Engineer: The target is an endonuclease from Alphaproteobacteria: MRTFEPTVYILASRYRGALYTGVTSDLLARIHQHRCGTFDGYAKRRGIESLVWFERHDDIEIAIRREKTIKRWSRQWKFNTIEASNREWRDLAVDLGFSPL

The starting minibinder is: MAPLYSNLTKAELLRALRLAARAYAATEDEDYQHAVLAILDVLYENGYMTKARKKRFERWTDNPGEDNDYEKLFQ

Analyst: All structures and outcomes here are computed predictions, not measurements, and may not reflect real binding.

Engineer: Does predicted binding get worse or better with Y24A+D62E in the binder?

Analyst: Much worse, most likely. Binder D62 forms a salt bridge with target R14 and a backbone hydrogen bond to target R75, which binder Y24 only grazes. The variant has no reliable placement. Glutamate keeps the charge, so its extra length or the lost tyrosine ring may be responsible.

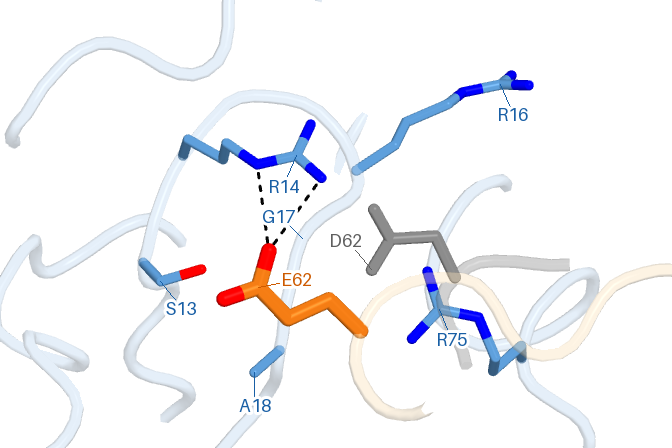
D62E, with the old side chain gray, the new one orange, and target residues including R14 and R75 blue. In every panel, a dashed line is a polar contact in that particular model; only those that persist from model to model count as bonds in the text.

Engineer: If we introduce E30K+A38E, should we expect the binder to improve?

Analyst: No, expect a steep decline. Binder E30 hydrogen-bonds to target T21 and pairs with target K78, while binder A38 rests against target Y42. No dependable pose emerges, but lysine would plausibly repel K78, and glutamate may crowd Y42.

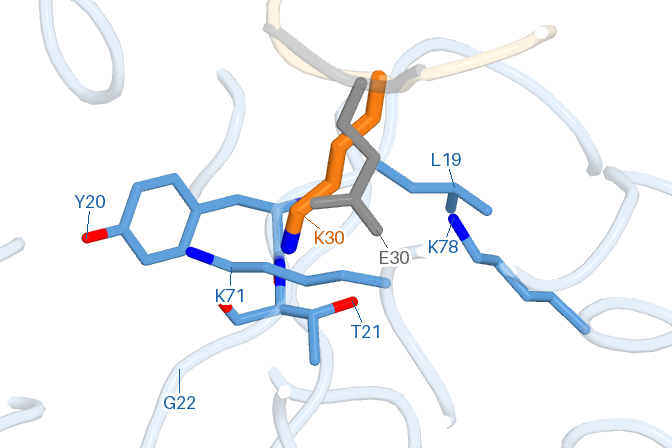
E30K laid onto the earlier pose, near target Y20, T21 and K78.

Engineer: Is predicted binding diminished with H34L+T61W?

Analyst: Yes, greatly. Binder H34 lies against target Y20 and hydrogen-bonds to the backbone of target L19, a bond leucine's side chain cannot make. Binder T61 only brushes target R75. The variant's position is uncertain, and neither swap can be singled out.

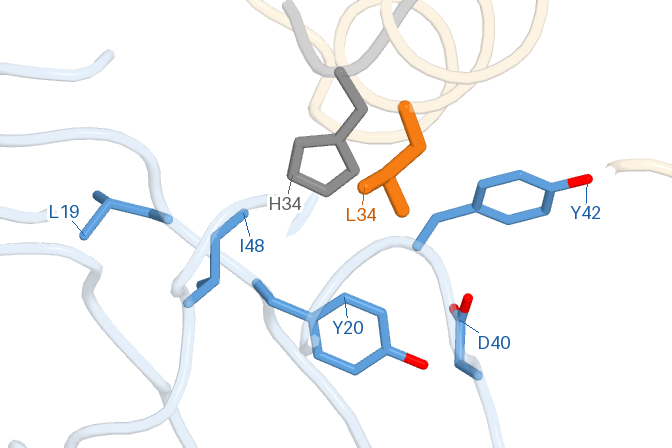
H34L beside target L19, Y20 and Y42.

Engineer: Does predicted binding get worse or better with E28V+A38S?

Analyst: Worse, most likely. E28, in a binder loop, leans on target R75 and hydrogen-bonds to its backbone. Valine lacks that polar tip, and serine makes the spot facing target Y42 more polar. Either could matter, but the new contacts are unresolved.

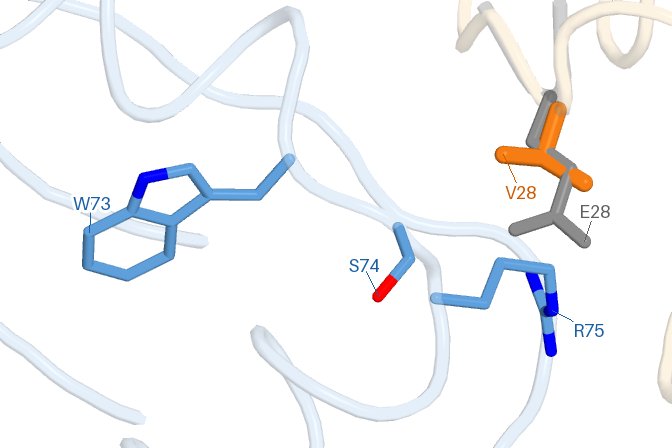
E28V beside target W73, S74 and R75.

Engineer: Should we expect an improvement from E58D+D62S?

Analyst: No, expect a decline. E58 and D62, on the binder's third helix, pair with target R46 and R14, respectively. Shortening one and neutralizing the other may weaken those salt bridges, though there is no trustworthy pose to confirm it.

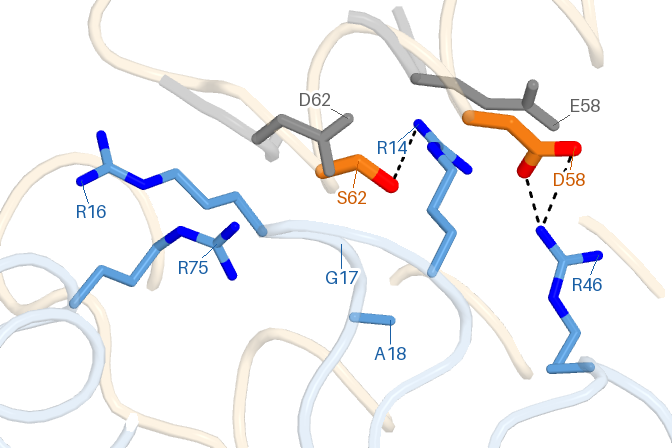
E58D+D62S with target R14, R46 and R75.

Engineer: Is binding diminished with L37F+K54M?

Analyst: No, it is predicted to be greatly enhanced, and this variant becomes the baseline. On the binder's second helix, L37 contacts only target R46, whereas F37 also reaches target A18 and Y42. Binder K54 holds a positive charge near that same arginine, while neutral M54 just skims it. A better-filled surface and less repulsion are both plausible contributors.

Elsewhere, binder E30 gains a backbone-to-backbone hydrogen bond with target K71, and binder D41 a salt bridge with target R45, although binder Q33 and A38 lose hydrogen bonds.

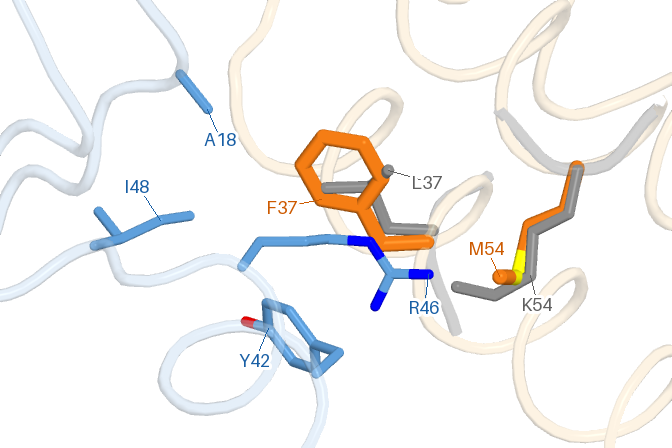
L37F+K54M near target A18, Y42 and R46, with the old binder laid onto the new pose.

Engineer: From that baseline, does predicted binding get worse or better with D29Q+D41S?

Analyst: Much worse, most likely. Binder D41 forms salt bridges with target R45 and R46, while serine offers just a hydrogen bond to R46. Binder Q29 still touches target R72, but binder D31 loses its salt bridge to target K71. New contacts elsewhere apparently cannot replace the charge pairing.

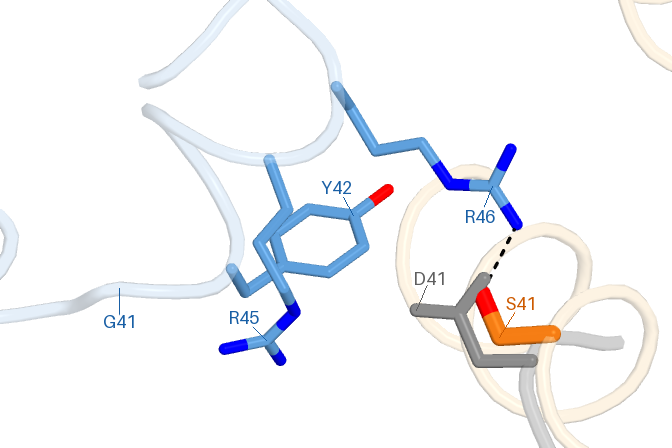
D41S facing target Y42, R45 and R46.

Engineer: If we introduce H34Y+M54D, should the binder improve?

Analyst: No, expect a large decline. Binder Y34 trades histidine's hydrogen bonds with target L19 and Y42 for one to the target's T21 backbone. Binder D54 pairs with target R46, but binder F37 loses contact with target A18 and R46, and binder D41 loses its bridge to target R45. An attractive new pair may not repay a rearranged interface.

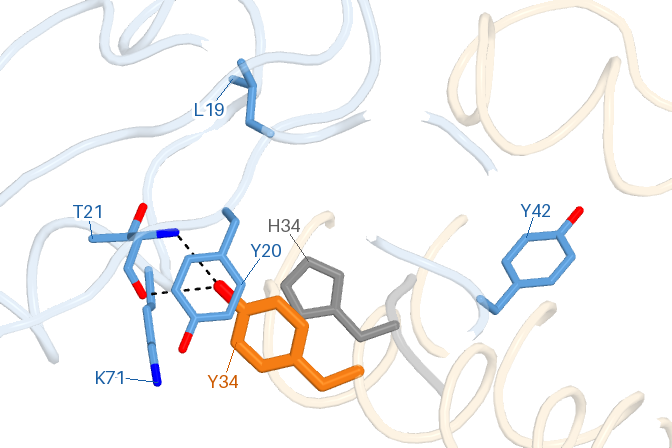
H34Y among target Y20, T21, Y42 and K71.

Engineer: Is predicted binding diminished with E28G+F37Y?

Analyst: Yes, sharply. Glycine gives up the binder loop's hold on target S74 and R75, and may make it floppier. Binder Y37 keeps target Y42 and R46 but loses A18. The salt bridge from binder D62 to target R14 also goes, so the losses extend beyond the swapped positions.

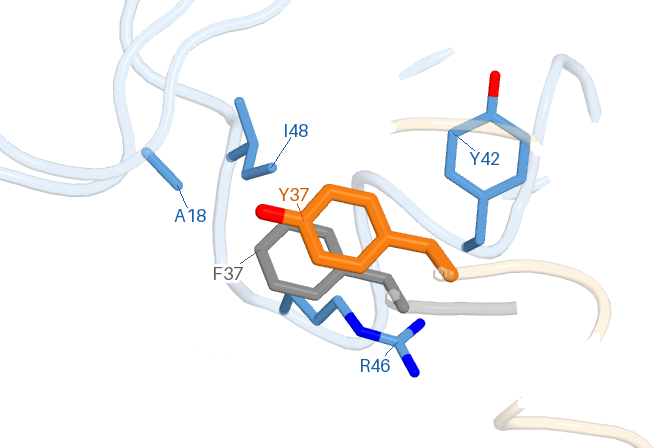
F37Y beside target A18, Y42 and R46.

Engineer: Does E30W+H34S make predicted binding worse or better?

Analyst: Far worse, most likely. In the baseline, binder E30 nestles among target Y20, T21, K71 and K78, and binder H34 meets target Y20 and Y42. The variant cannot be placed reliably. Tryptophan is bulky and uncharged, and serine is probably too small to replace the ring.

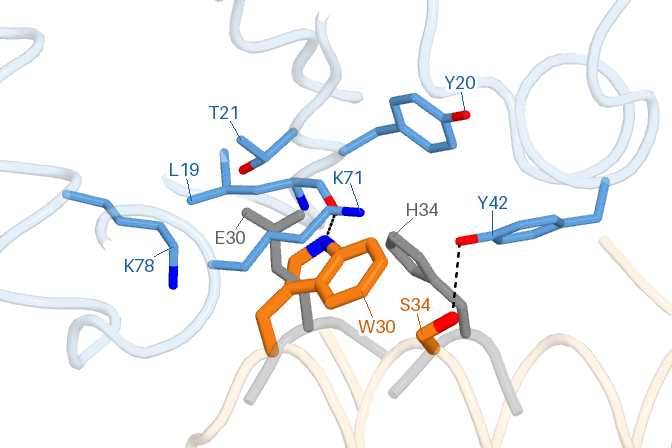
E30W+H34S with target Y20, T21, Y42 and K78.

Engineer: Should we expect Q33M+D62I to improve the binder?

Analyst: No, expect a large drop. Binder position 33 makes only glancing contact either way. Binder I62 settles against target G17 and A18 and keeps the backbone bond to target R75, but cannot pair with target R14. Binder F37 also loses target A18. The added nonpolar contact seems a poor exchange.

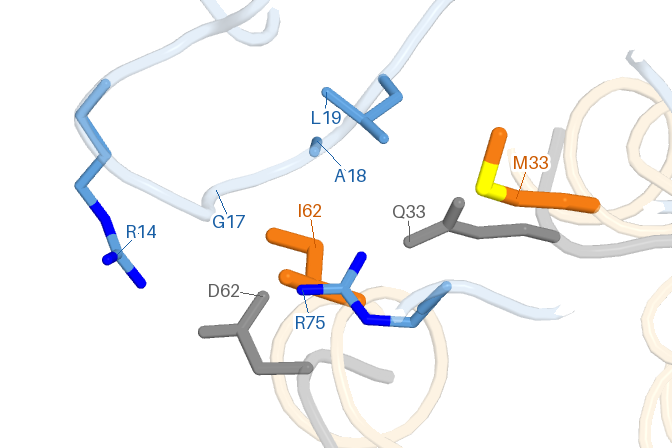
Q33M+D62I near target R14, G17, A18 and L19.

Engineer: Is binding diminished with H34M+P64Y?

Analyst: Yes, it is predicted to be diminished. Binder M34 still lies against target Y20 and Y42 but lacks histidine's hydrogen bonds, while binder position 64 stays at the fringe of target R75. A flexible chain may suit those tyrosines less than histidine does, although P64Y could contribute too.

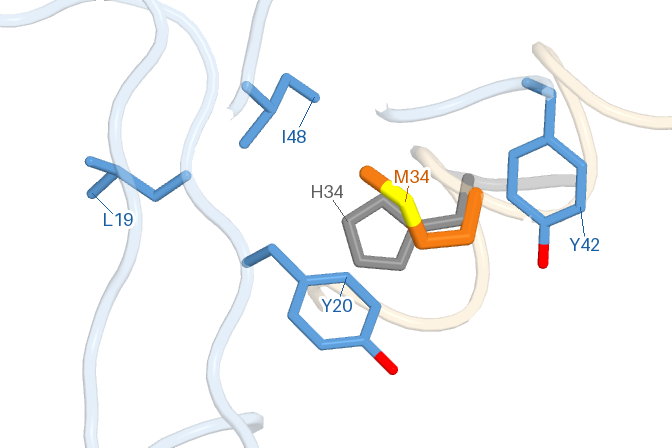
H34M beside target L19, Y20 and Y42.

Engineer: Does predicted binding get worse or better with E30R+E58A?

Analyst: Much worse, most likely. Binder E30 and E58 form salt bridges with target K78 and R46, respectively. Arginine reverses the first charge and alanine removes the second. Repulsion and lost pairing are plausible causes, but the variant's pose is too uncertain to tell.

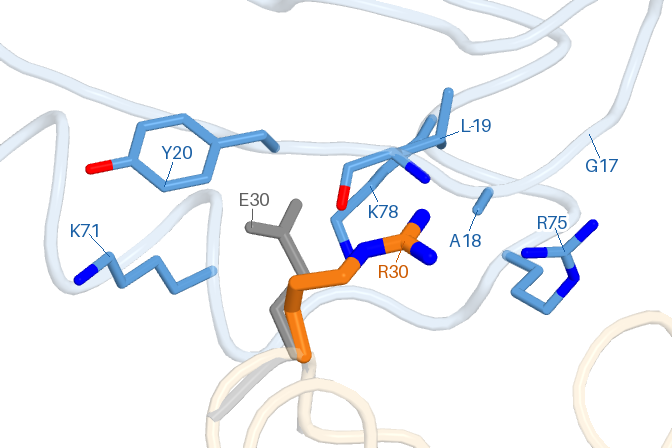
E30R laid onto the earlier pose, near target Y20, K71, R75 and K78.

Engineer: If we introduce A2E+E45D, should we expect the binder to improve?

Analyst: Yes, improvement is expected, and both swaps join the baseline. Binder E45, on the second helix, has no steady target contact, whereas D45 forms a salt bridge with target R45. The shorter acid may hold its charge in a more useful place. Binder position 2 has no lasting contact before or after, though this step does not separate the swaps.

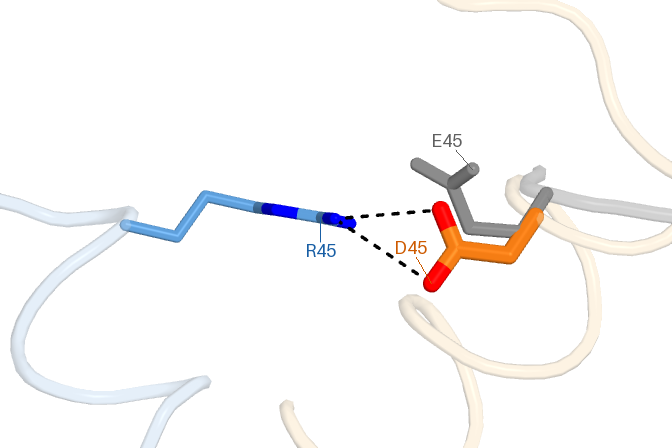
E45D opposite target R45.

Engineer: Is predicted binding diminished with E30D+D31G?

Analyst: Yes, it is diminished. Binder D30 keeps the hydrogen bonds to target T21 and K71 but loses target Y20 and the salt bridge to K78, presumably for lack of reach. Glycine also removes binder D31's pairing with target K71.

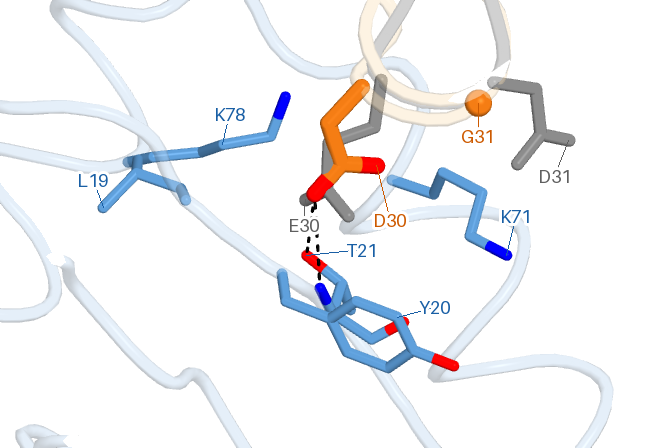
E30D+D31G near target Y20, T21, K71 and K78.

Engineer: Does predicted binding get worse or better with E30N+Q33D?

Analyst: Far worse, most likely. Asparagine has neither the length nor the charge with which binder E30 meets target K78. Binder Q33 has only faint contacts, and with the variant's placement uncertain, the effect of an acid there is unknown.

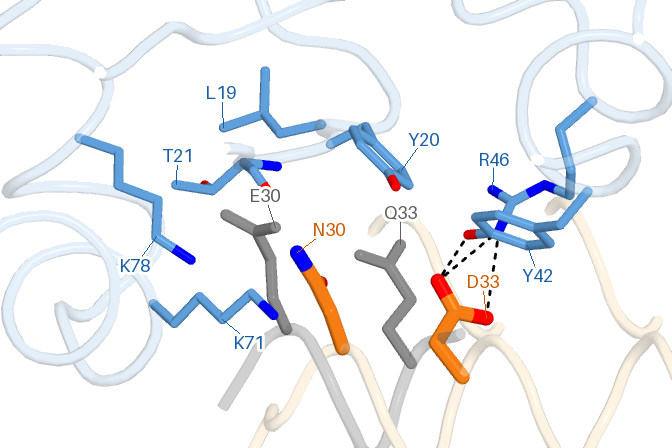
E30N+Q33D near target L19, T21, K71 and K78.

Engineer: Should we expect the binder to improve with Y44I+D45E?

Analyst: No, expect a steep decline. Restoring binder E45 removes the salt bridge to target R45, and binder I44 loses tyrosine's light touch on that arginine. Binder H34 also loses its hydrogen bonds and its contact with target Y20, which the local changes don't explain.

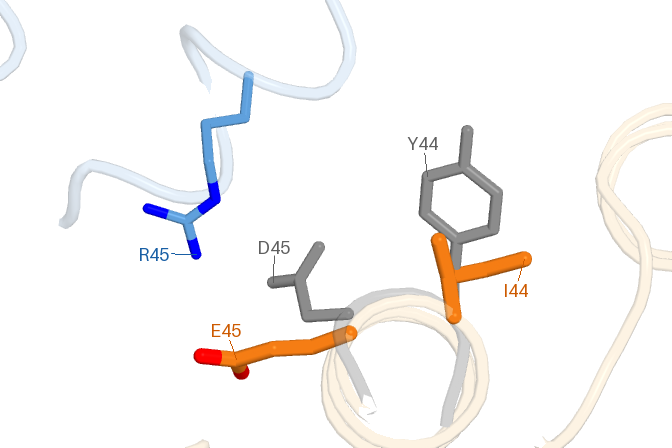
Y44I+D45E opposite target R45.

Engineer: Is predicted binding diminished with D29E+D45E?

Analyst: Yes, severely. Binder E29 keeps aspartate's salt bridge with target R72, but binder E45 again fails to engage target R45, and binder D41 sits less snugly against target Y42 and R45. Both steps containing D45E fare poorly, which suggests that aspartate matters there.

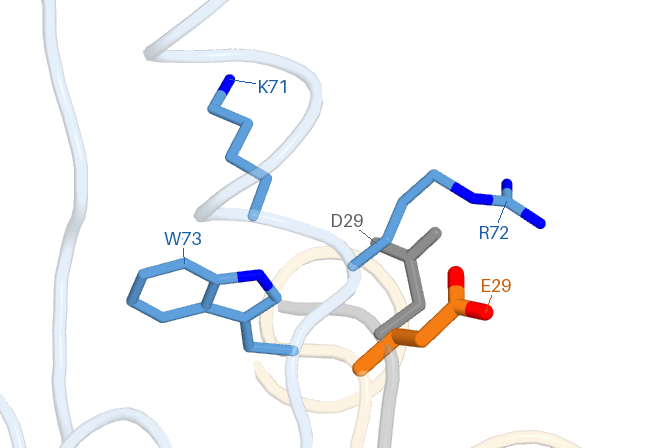
D29E beside target K71, R72 and W73.

Engineer: Does predicted binding get worse or better with D29Y+H34F?

Analyst: Most likely neither, so the baseline stays. Binder Y29 touches target R72 without the salt bridge, and binder D31 loses its bridge to target K71. Binder F34 gives up histidine's hydrogen bonds but contacts target I48 as well as Y20 and Y42, while binder Q33 picks up a bond to the target's L19 backbone. These gains may offset the losses.

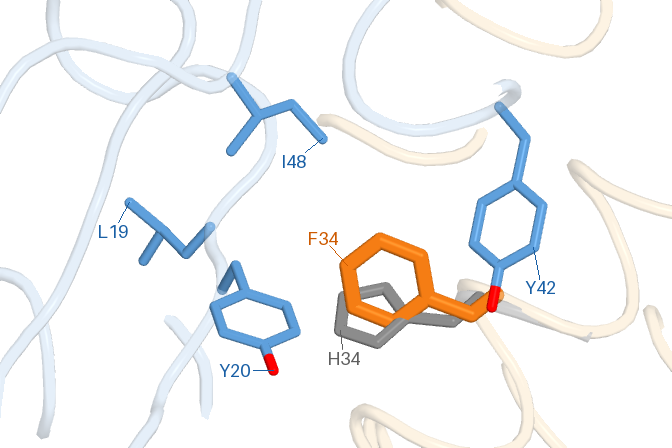
H34F among target L19, Y20, Y42 and I48.

Engineer: Which design is best overall?

Analyst: The one carrying A2E+L37F+E45D+K54M, predicted to be far better than the start, with a confidently modelled interface: MEPLYSNLTKAELLRALRLAARAYAATEDEDYQHAVFAILDVLYDNGYMTKARMKRFERWTDNPGEDNDYEKLFQ

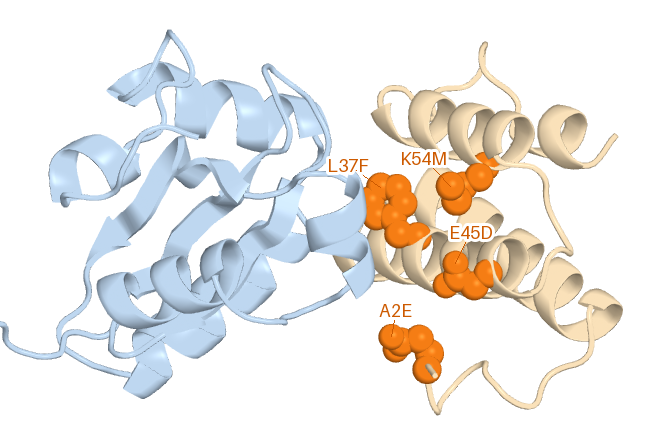
The final complex, with the target pale blue, the binder pale orange and the changed side chains as orange spheres.

Engineer: What does this target want from a binder?

Analyst: The predictions favor acids matched to its arginines and lysines, around an aromatic center. Binder E30 appears to need both charge and length to span target T21 and K78. Binder D41 and the short D45 engage target R45, binder D41 and E58 engage target R46, and binder D62 pairs with target R14. Binder E28, D29 and D31 meet target R75, R72 and K71, respectively.

In the center, they favor binder F37 against target A18, Y42 and R46, and histidine at binder position 34, with phenylalanine tolerated alongside D29Y. Neutral methionine suits binder position 54. Since the swaps come in pairs, individual roles remain inferences, but the predictions argue against positive charge near the target's basic residues, replacing binder E30, neutralizing binder D41 or D62, and treating aspartate and glutamate as interchangeable.